Mutating a nanobody against holo-[acyl-carrier-protein] synthase

The target, bacterial holo-[acyl-carrier-protein] synthase: MGIDHCEVERVARTLERFGERFLRRVFTEEEVRYCLRFSSPAERLAARFAAKEATAKALGTGLSHGVGWKMIEVRREKGKEPRLYLSGRAAVIACERGIMRWHLAITHAGGLATAIVIGEGGWNSGSEREPAAKSEEEPTAGS

The starting nanobody, numbered sequentially along its chain: EVQLVESGGGVVQPGGSLRLSCVASRITYSPPAIAWYRQTPGNQRDWLATIFRTGTAYYADSVKGRFTVSRDNAKNTVYLQMNSLRPEDTALYYCRDLVRGYWGQGTLVTVSS

Predicted starting complex, target first:
Amino acid sequence: MGIDHCEVERVARTLERFGERFLRRVFTEEEVRYCLRFSSPAERLAARFAAKEATAKALGTGLSHGVGWKMIEVRREKGKEPRLYLSGRAAVIACERGIMRWHLAITHAGGLATAIVIGEGGWNSGSEREPAAKSEEEPTAGS
Amino acid sequence: EVQLVESGGGVVQPGGSLRLSCVASRITYSPPAIAWYRQTPGNQRDWLATIFRTGTAYYADSVKGRFTVSRDNAKNTVYLQMNSLRPEDTALYYCRDLVRGYWGQGTLVTVSS
């Protein structure tokens, strides 16, 4: 499990200072395009930043051991909850650790974005299975 | 005070082209990113494209391939080239400073036969 938060104003200042370089370093093209649809993209970018850090904590690696920012992608279809997609080294480590399913909850309120991530093992993980935590979206986490 | 001024709107036939401009009035400030939006009566503003100071651009699926955003940093100007225009592109077009949140006044584009 992982939890992390990100200040929305920190993301806004980073965008002002570094612009696209920050976006290209941390976010996938799809994440950027999704967030740019909104009048305050910093809120949704901060939520994705927090989700990436929370996922890296749940993997036990942090953003190290070959796990990069873009290997942890948050996708959201209109009217649906956000979901995690892992690629590259992050996906390999998740598989090695027997993580078969991801649960993500995001909220942002009061200038702070928060993400909770739970990695769920499958039957071949050797762990007793617990009821999966469900993705939750707080009322302030919407568009 | 920073002002954004759109221009280049007008009446054009379906299939035609138009180029919009967005000029930032303050010489000492170069917006890190400028976005284009459009609005029809009774609807929310729809995002179309964003261009960064570096010239890299992102597009909404609805206009990708037809619209191109570009930027002349020396003139503090962002352009929206609109090709293959359709009647549903009729709207008031706005540019916006993405980081500071300033909006322009809008320029009207009418696509009508």

Nothing here was measured, and every structure and effect on binding is a prediction.

The first trial made the mutation p.Thr54Ala in the binder's CDR2 and was predicted to be neutral for binding. Threonine had formed a hydrogen bond with target Glu20, whereas alanine, which has no hydroxyl, only grazed that residue. The bond therefore seemed to contribute little. The starting design remained the template, the best design so far.

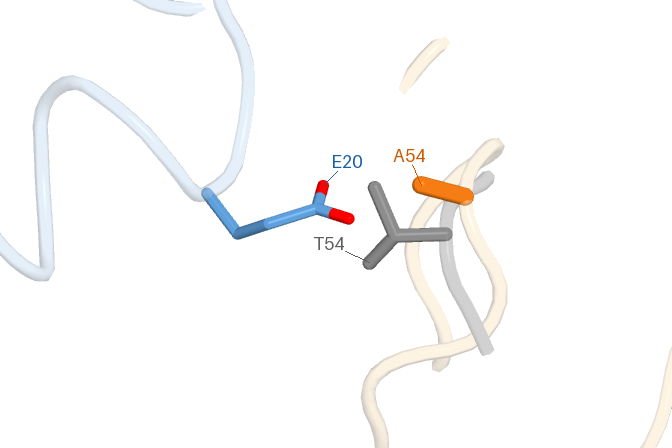
The p.Thr54Ala mutation beside target Glu20, with the old side chain in gray, the new one in orange and target residues in blue. The close-ups each come from a single predicted structure, whose polar contacts are dashed; the text goes by what most predictions agree on, which may be fewer bonds.

In the p.Phe52Trp variant, also in CDR2, the predicted interaction was greatly weakened. Phenylalanine had rested against target Glu20 and Leu23, both in helical structure. With tryptophan, no reliable binding pose emerged. The larger ring may not have fitted, though there was no dependable structure in which to check this. The template kept Phe52.

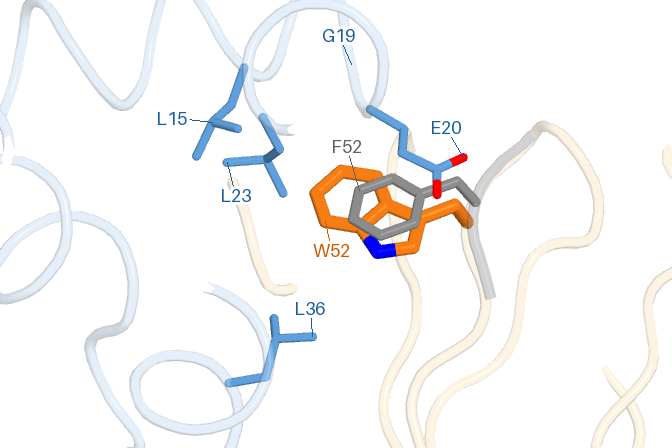
The p.Phe52Trp mutation with target Leu15, Gly19, Glu20, Leu23 and Leu36.

As a result of p.Pro32Ala in CDR1, predicted affinity increased. Proline and alanine both lay against target Glu16, so the contacts did not explain the gain. Removing the proline ring may have let the loop settle more comfortably. This variant became the template.

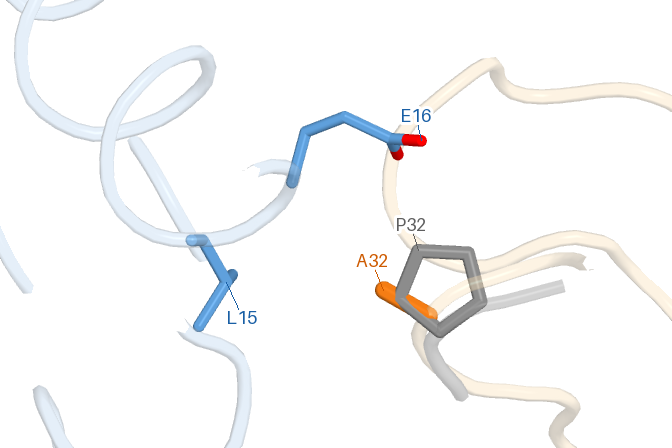
The p.Pro32Ala mutation with target Leu15 and Glu16.

The next trial combined p.Leu98Ile and p.Val99Ile in CDR3, and the pair raised predicted affinity. Binder position 98 still touched target Pro41, and position 99 still touched target Leu15 and Glu16. Isoleucine branches closer to the backbone than leucine and has one more carbon than valine, so either change could have refined the hydrophobic fit. Their effects were not separated, and both entered the template.

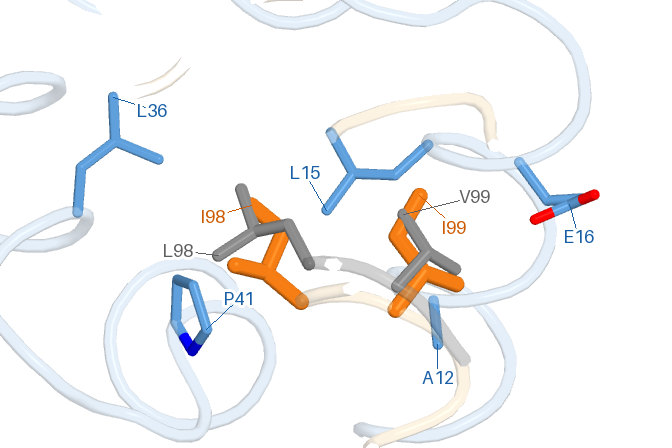
The p.Leu98Ile and p.Val99Ile mutations with target Ala12, Leu15, Glu16, Leu36 and Pro41.

For the p.Ile98Trp variant, predicted affinity fell far below that of the template. Isoleucine had contacted target Pro41, while tryptophan also reached target Leu23, Leu36 and Leu45, and binder Arg100 gained packing against target Glu16. Touching more residues did not make a better design, perhaps because the bulky ring crowded this hydrophobic patch. Ile98 stayed.

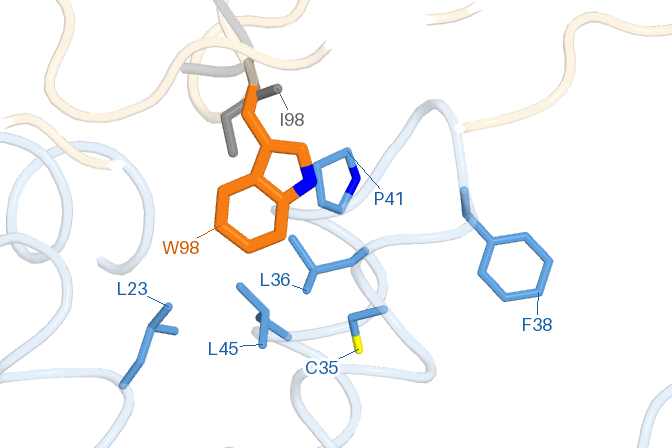
The p.Ile98Trp mutation among target Leu23, Leu36, Phe38, Pro41 and Leu45.

Together, p.Phe52Ser and p.Ile99Lys were predicted to be strongly destabilizing for binding. In the template, binder Phe52 covered target Gly19, Glu20 and Leu23, and binder Ile99 met target Leu15 and Glu16. The variant could not be placed on the target with confidence. Serine removed a broad nonpolar surface and lysine brought a charge toward a leucine, but this trial could not apportion the loss. Neither was kept.

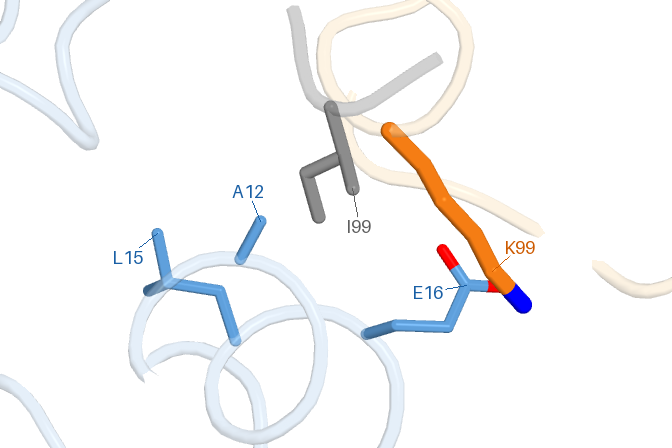
The p.Ile99Lys mutation, with the variant laid onto the template's pose, near target Ala12, Leu15 and Glu16.

In the variant carrying p.Ala32Leu and p.Thr50Ser, the modelled interaction was much weaker. Leucine in CDR1 contacted target Leu15 and Gly19, where alanine had met Glu16, and binder Phe52 lost its contact with Gly19. In CDR2, Thr50 had packed against target Leu36, which serine hardly reached. The leucine may have intruded on Phe52, the missing methyl group may have left a gap, or both. The template was unchanged.

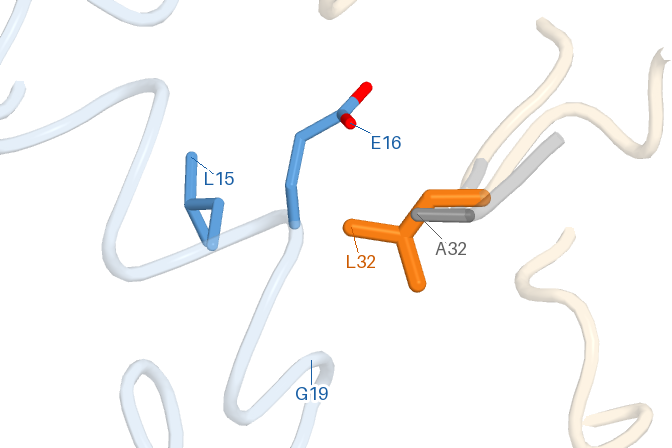
The p.Ala32Leu mutation with target Leu15, Glu16 and Gly19.

With p.Thr56Val in CDR2, predicted affinity increased. Thr56 had hydrogen bonded to target Glu20 in the starting design, but in the current template it simply lay against that residue, as valine did. Valine keeps the shape of threonine with a methyl in place of the hydroxyl, which plausibly suited contact with the carbon portion of the glutamate. The template now included Val56.

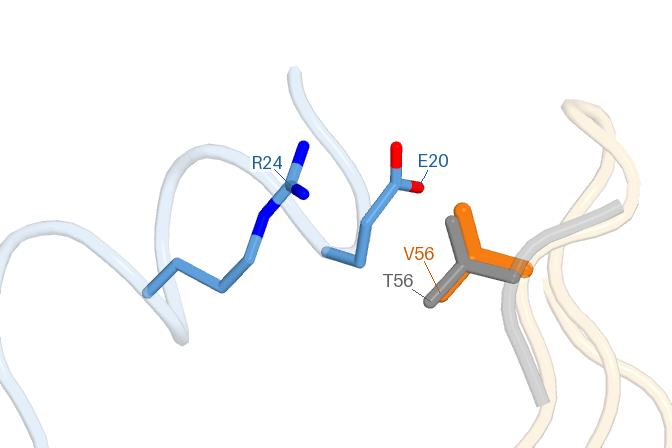
The p.Thr56Val mutation with target Glu20 and Arg24.

The p.Ser30Pro mutation in CDR1 left predicted affinity about unchanged. Neither residue made a consistent contact with the target, which probably explained the tolerance. Elsewhere, binder Arg53 gained a salt bridge with target Glu16, and binder Ile99 lost a contact with target Ala12. The template retained serine.

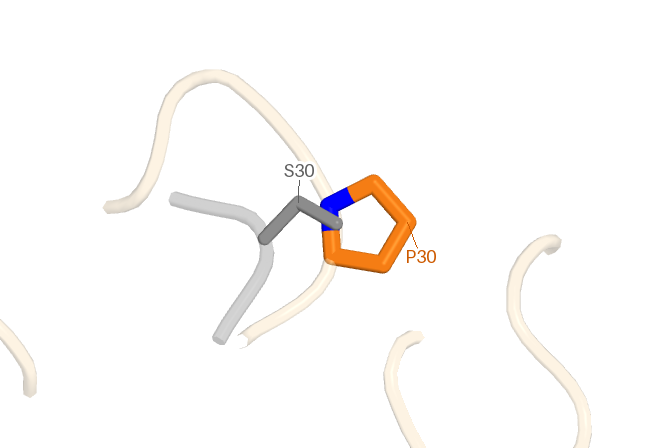
The p.Ser30Pro mutation, with no target residue close enough to be drawn.

For the p.Thr54Ser variant, predicted affinity stayed level with the template. Serine preserved the hydrogen bond to target Glu20 but not threonine's packing against it, and binder Val56 picked up a contact with target Arg24. Taken with the earlier alanine, this suggested that neither the methyl nor the hydroxyl of Thr54 was essential. The mutation was not carried forward.

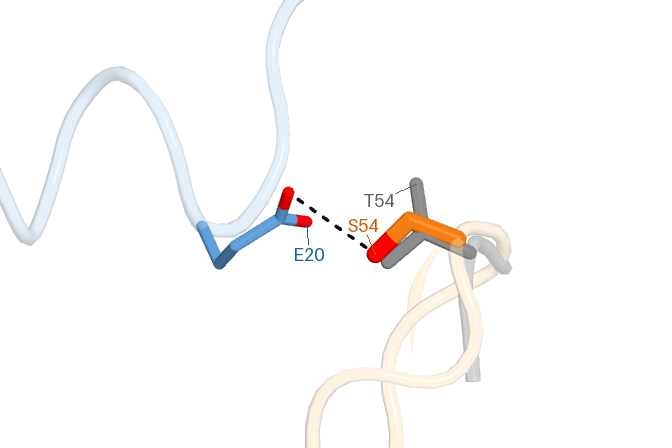
The p.Thr54Ser mutation beside target Glu20.

On its own, p.Phe52Ser was predicted to destabilize binding severely. The ring that had spanned target Gly19, Glu20 and Leu23 was gone, and again no trustworthy pose was found. A small polar side chain apparently could not replace it. This mutation could thus have accounted for the earlier loss with p.Ile99Lys, leaving the lysine's own effect unknown. Phe52 stayed.

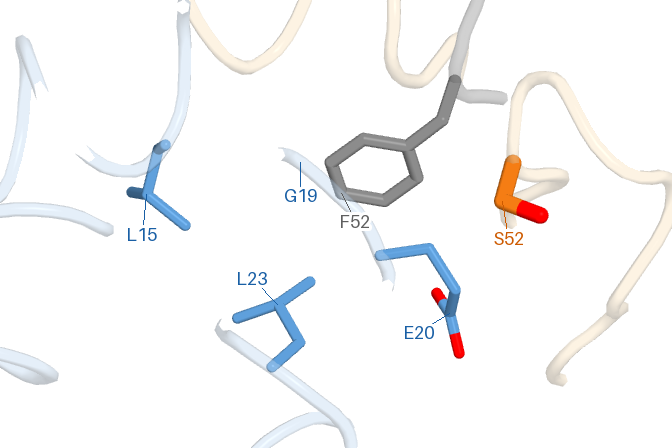
The p.Phe52Ser mutation with target Leu15, Gly19, Glu20 and Leu23.

In the p.Thr50Ala variant, the predicted interaction was weakened. Alanine still touched target Leu36, and binder Arg53 gained a salt bridge with target Glu16. However, three framework contacts disappeared: the hydrogen bonds from binder Tyr37 and Trp47 to the backbones of target Phe38 and Leu36, respectively, and the packing of binder Trp103 against target Ser39. Threonine seemed to help seat this wider surface, and the template kept it.

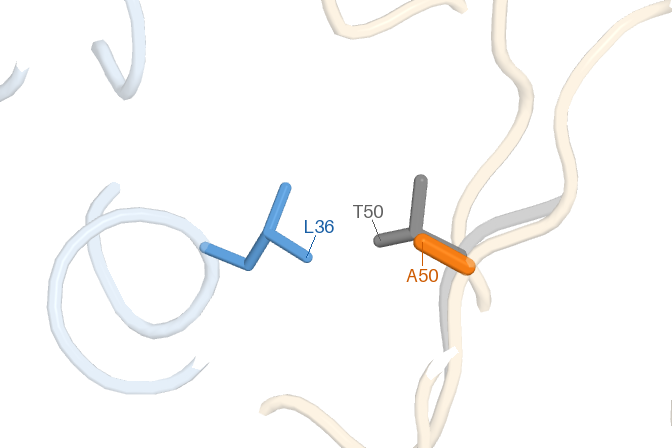
The p.Thr50Ala mutation beside target Leu36.

As a result of p.Phe52Arg, predicted affinity dropped sharply. Arginine formed salt bridges with target Glu20 and Glu29 and lay against target Glu20, Val32 and Leu36, giving up phenylalanine's contacts with Gly19 and Leu23. The binder shifted, gaining some contacts, including a hydrogen bond from its Thr50 to the backbone of target Leu36. It lost the backbone bonds made by its Tyr37 and Trp47, and the contact of its Ala32 with target Glu16. Complementary charge apparently could not make up for the fit of the phenyl ring, and the variant was set aside.

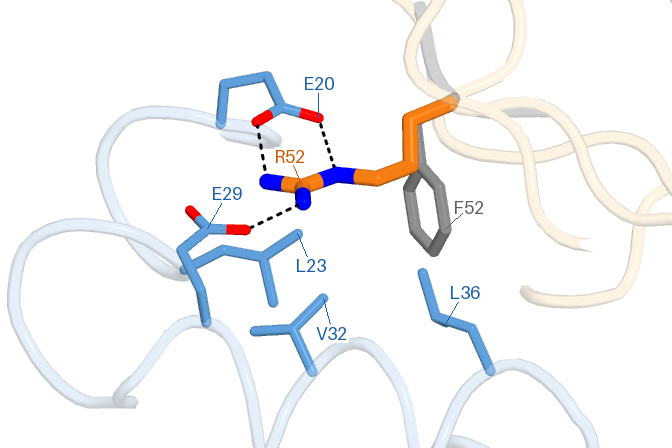
The p.Phe52Arg mutation, with the old binder laid onto the new pose, near target Glu20, Leu23, Glu29, Val32 and Leu36.

Introducing p.Arg100Gln in CDR3 kept predicted affinity much the same. Arginine had formed a salt bridge with target Glu16, which the uncharged glutamine only brushed. Binder Arg53 paired with Glu16 instead and may have compensated, while binder Ile99 and Trp103 lost their contacts with target Ala12 and Ser39. The template retained Arg100.

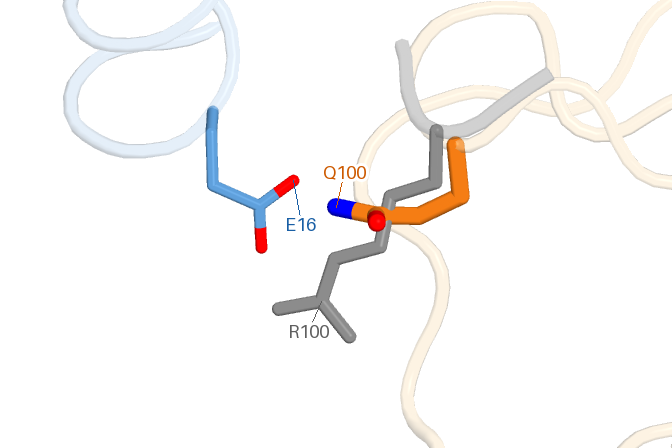
The p.Arg100Gln mutation beside target Glu16.

For the p.Thr50Pro variant, predicted affinity fell steeply relative to the template. Proline still met target Leu36, but binder Tyr37 lost its bond to the backbone of target Phe38, and binder Trp103 left target Ser39. Binder Arg53 gained a hydrogen bond to the backbone of target Glu16, and binder Val56 reached target Arg24. Proline lacks a backbone NH and may have distorted the strand at the start of CDR2. It was not adopted.

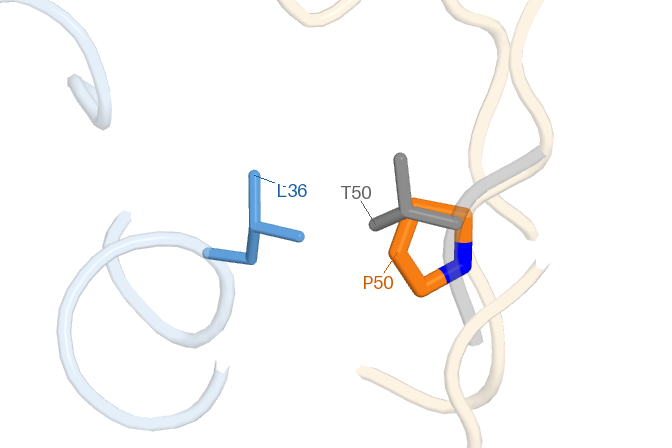
The p.Thr50Pro mutation beside target Leu36.

The p.Thr54Trp mutation was predicted to be highly destabilizing for binding. Tryptophan lay against target Glu20 without threonine's hydrogen bond, and binder Arg53 bonded to the backbone of target Glu16. The backbone bonds from binder Tyr37 and Trp47 were lost, as was the contact of binder Trp103 with target Ser39. Since alanine had been tolerated, bulk was a likelier cause than the missing hydroxyl. Thr54 stayed.

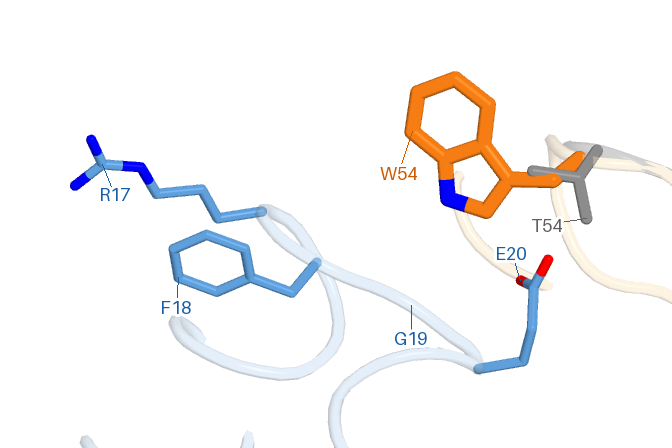
The p.Thr54Trp mutation with target Arg17, Phe18, Gly19 and Glu20.

In the p.Thr50Asp variant, the predicted interaction was greatly weakened. Aspartate still contacted target Leu36, but binder Trp47 lost both its hydrogen bond and its packing there, and binder Trp103 lost target Ser39. A salt bridge between binder Arg53 and target Glu16 appeared. A carboxylate was probably poorly suited to lying against a leucine, and the template again kept threonine.

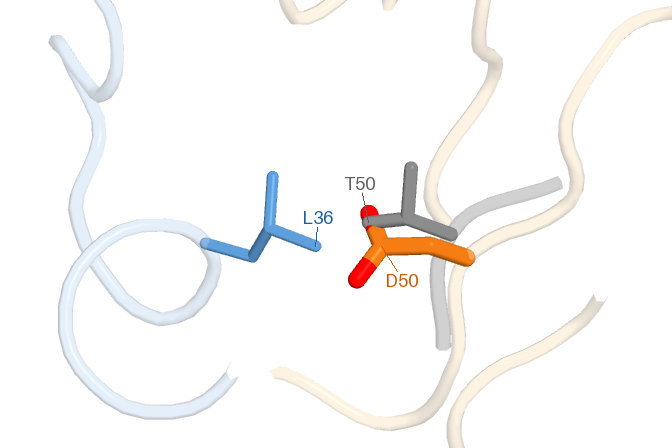
The p.Thr50Asp mutation beside target Leu36.

The best design overall carried p.Pro32Ala, p.Thr56Val, p.Leu98Ile and p.Val99Ile. It was predicted to bind far better than the starting nanobody, with a confidently modelled interface.

Its sequence was: EVQLVESGGGVVQPGGSLRLSCVASRITYSPAAIAWYRQTPGNQRDWLATIFRTGVAYYADSVKGRFTVSRDNAKNTVYLQMNSLRPEDTALYYCRDIIRGYWGQGTLVTVSS

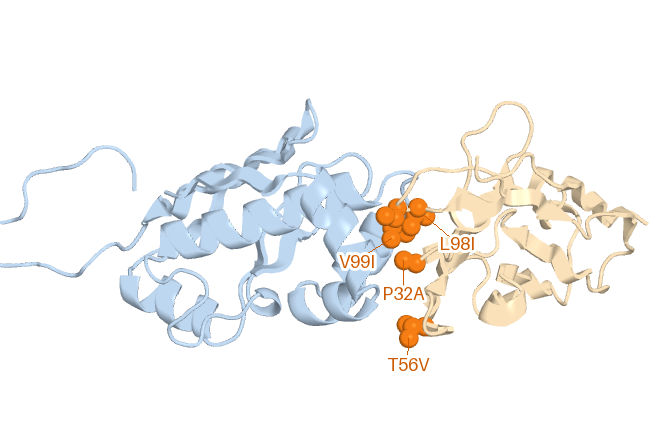
The final complex, with the target in pale blue, the binder in pale orange and the side chains that differ from the start as orange spheres.

Against this largely helical site, the predictions favored close fit over added bulk or charge. Binder position 52 needed phenylalanine over target Gly19, Glu20 and Leu23, since tryptophan, serine and arginine all did far worse. Position 50 favored threonine against target Leu36 over alanine, proline or aspartate. Isoleucines at 98 and 99, adopted as a pair, suited target Pro41 and the Ala12, Leu15 and Glu16 surface, respectively. Alanine was preferred at 32, and valine at 56 against target Glu20.

Around these positions, binder Tyr37, Trp47, Arg96 and Trp103 held the target's stretch from Leu36 to Ser39, binder Tyr58 lay on target Val32 and Leu36, and binder Tyr59 and Asp61 engaged target Arg33. None was mutated, but several poorer variants lost contacts made by Tyr37, Trp47 or Trp103. There was more latitude at binder position 30, at 100, where glutamine was tolerated, and at 54, provided the side chain stayed small. The predictions argued against tryptophan at 52, 54 or 98, and against trading well-fitted packing for new salt bridges.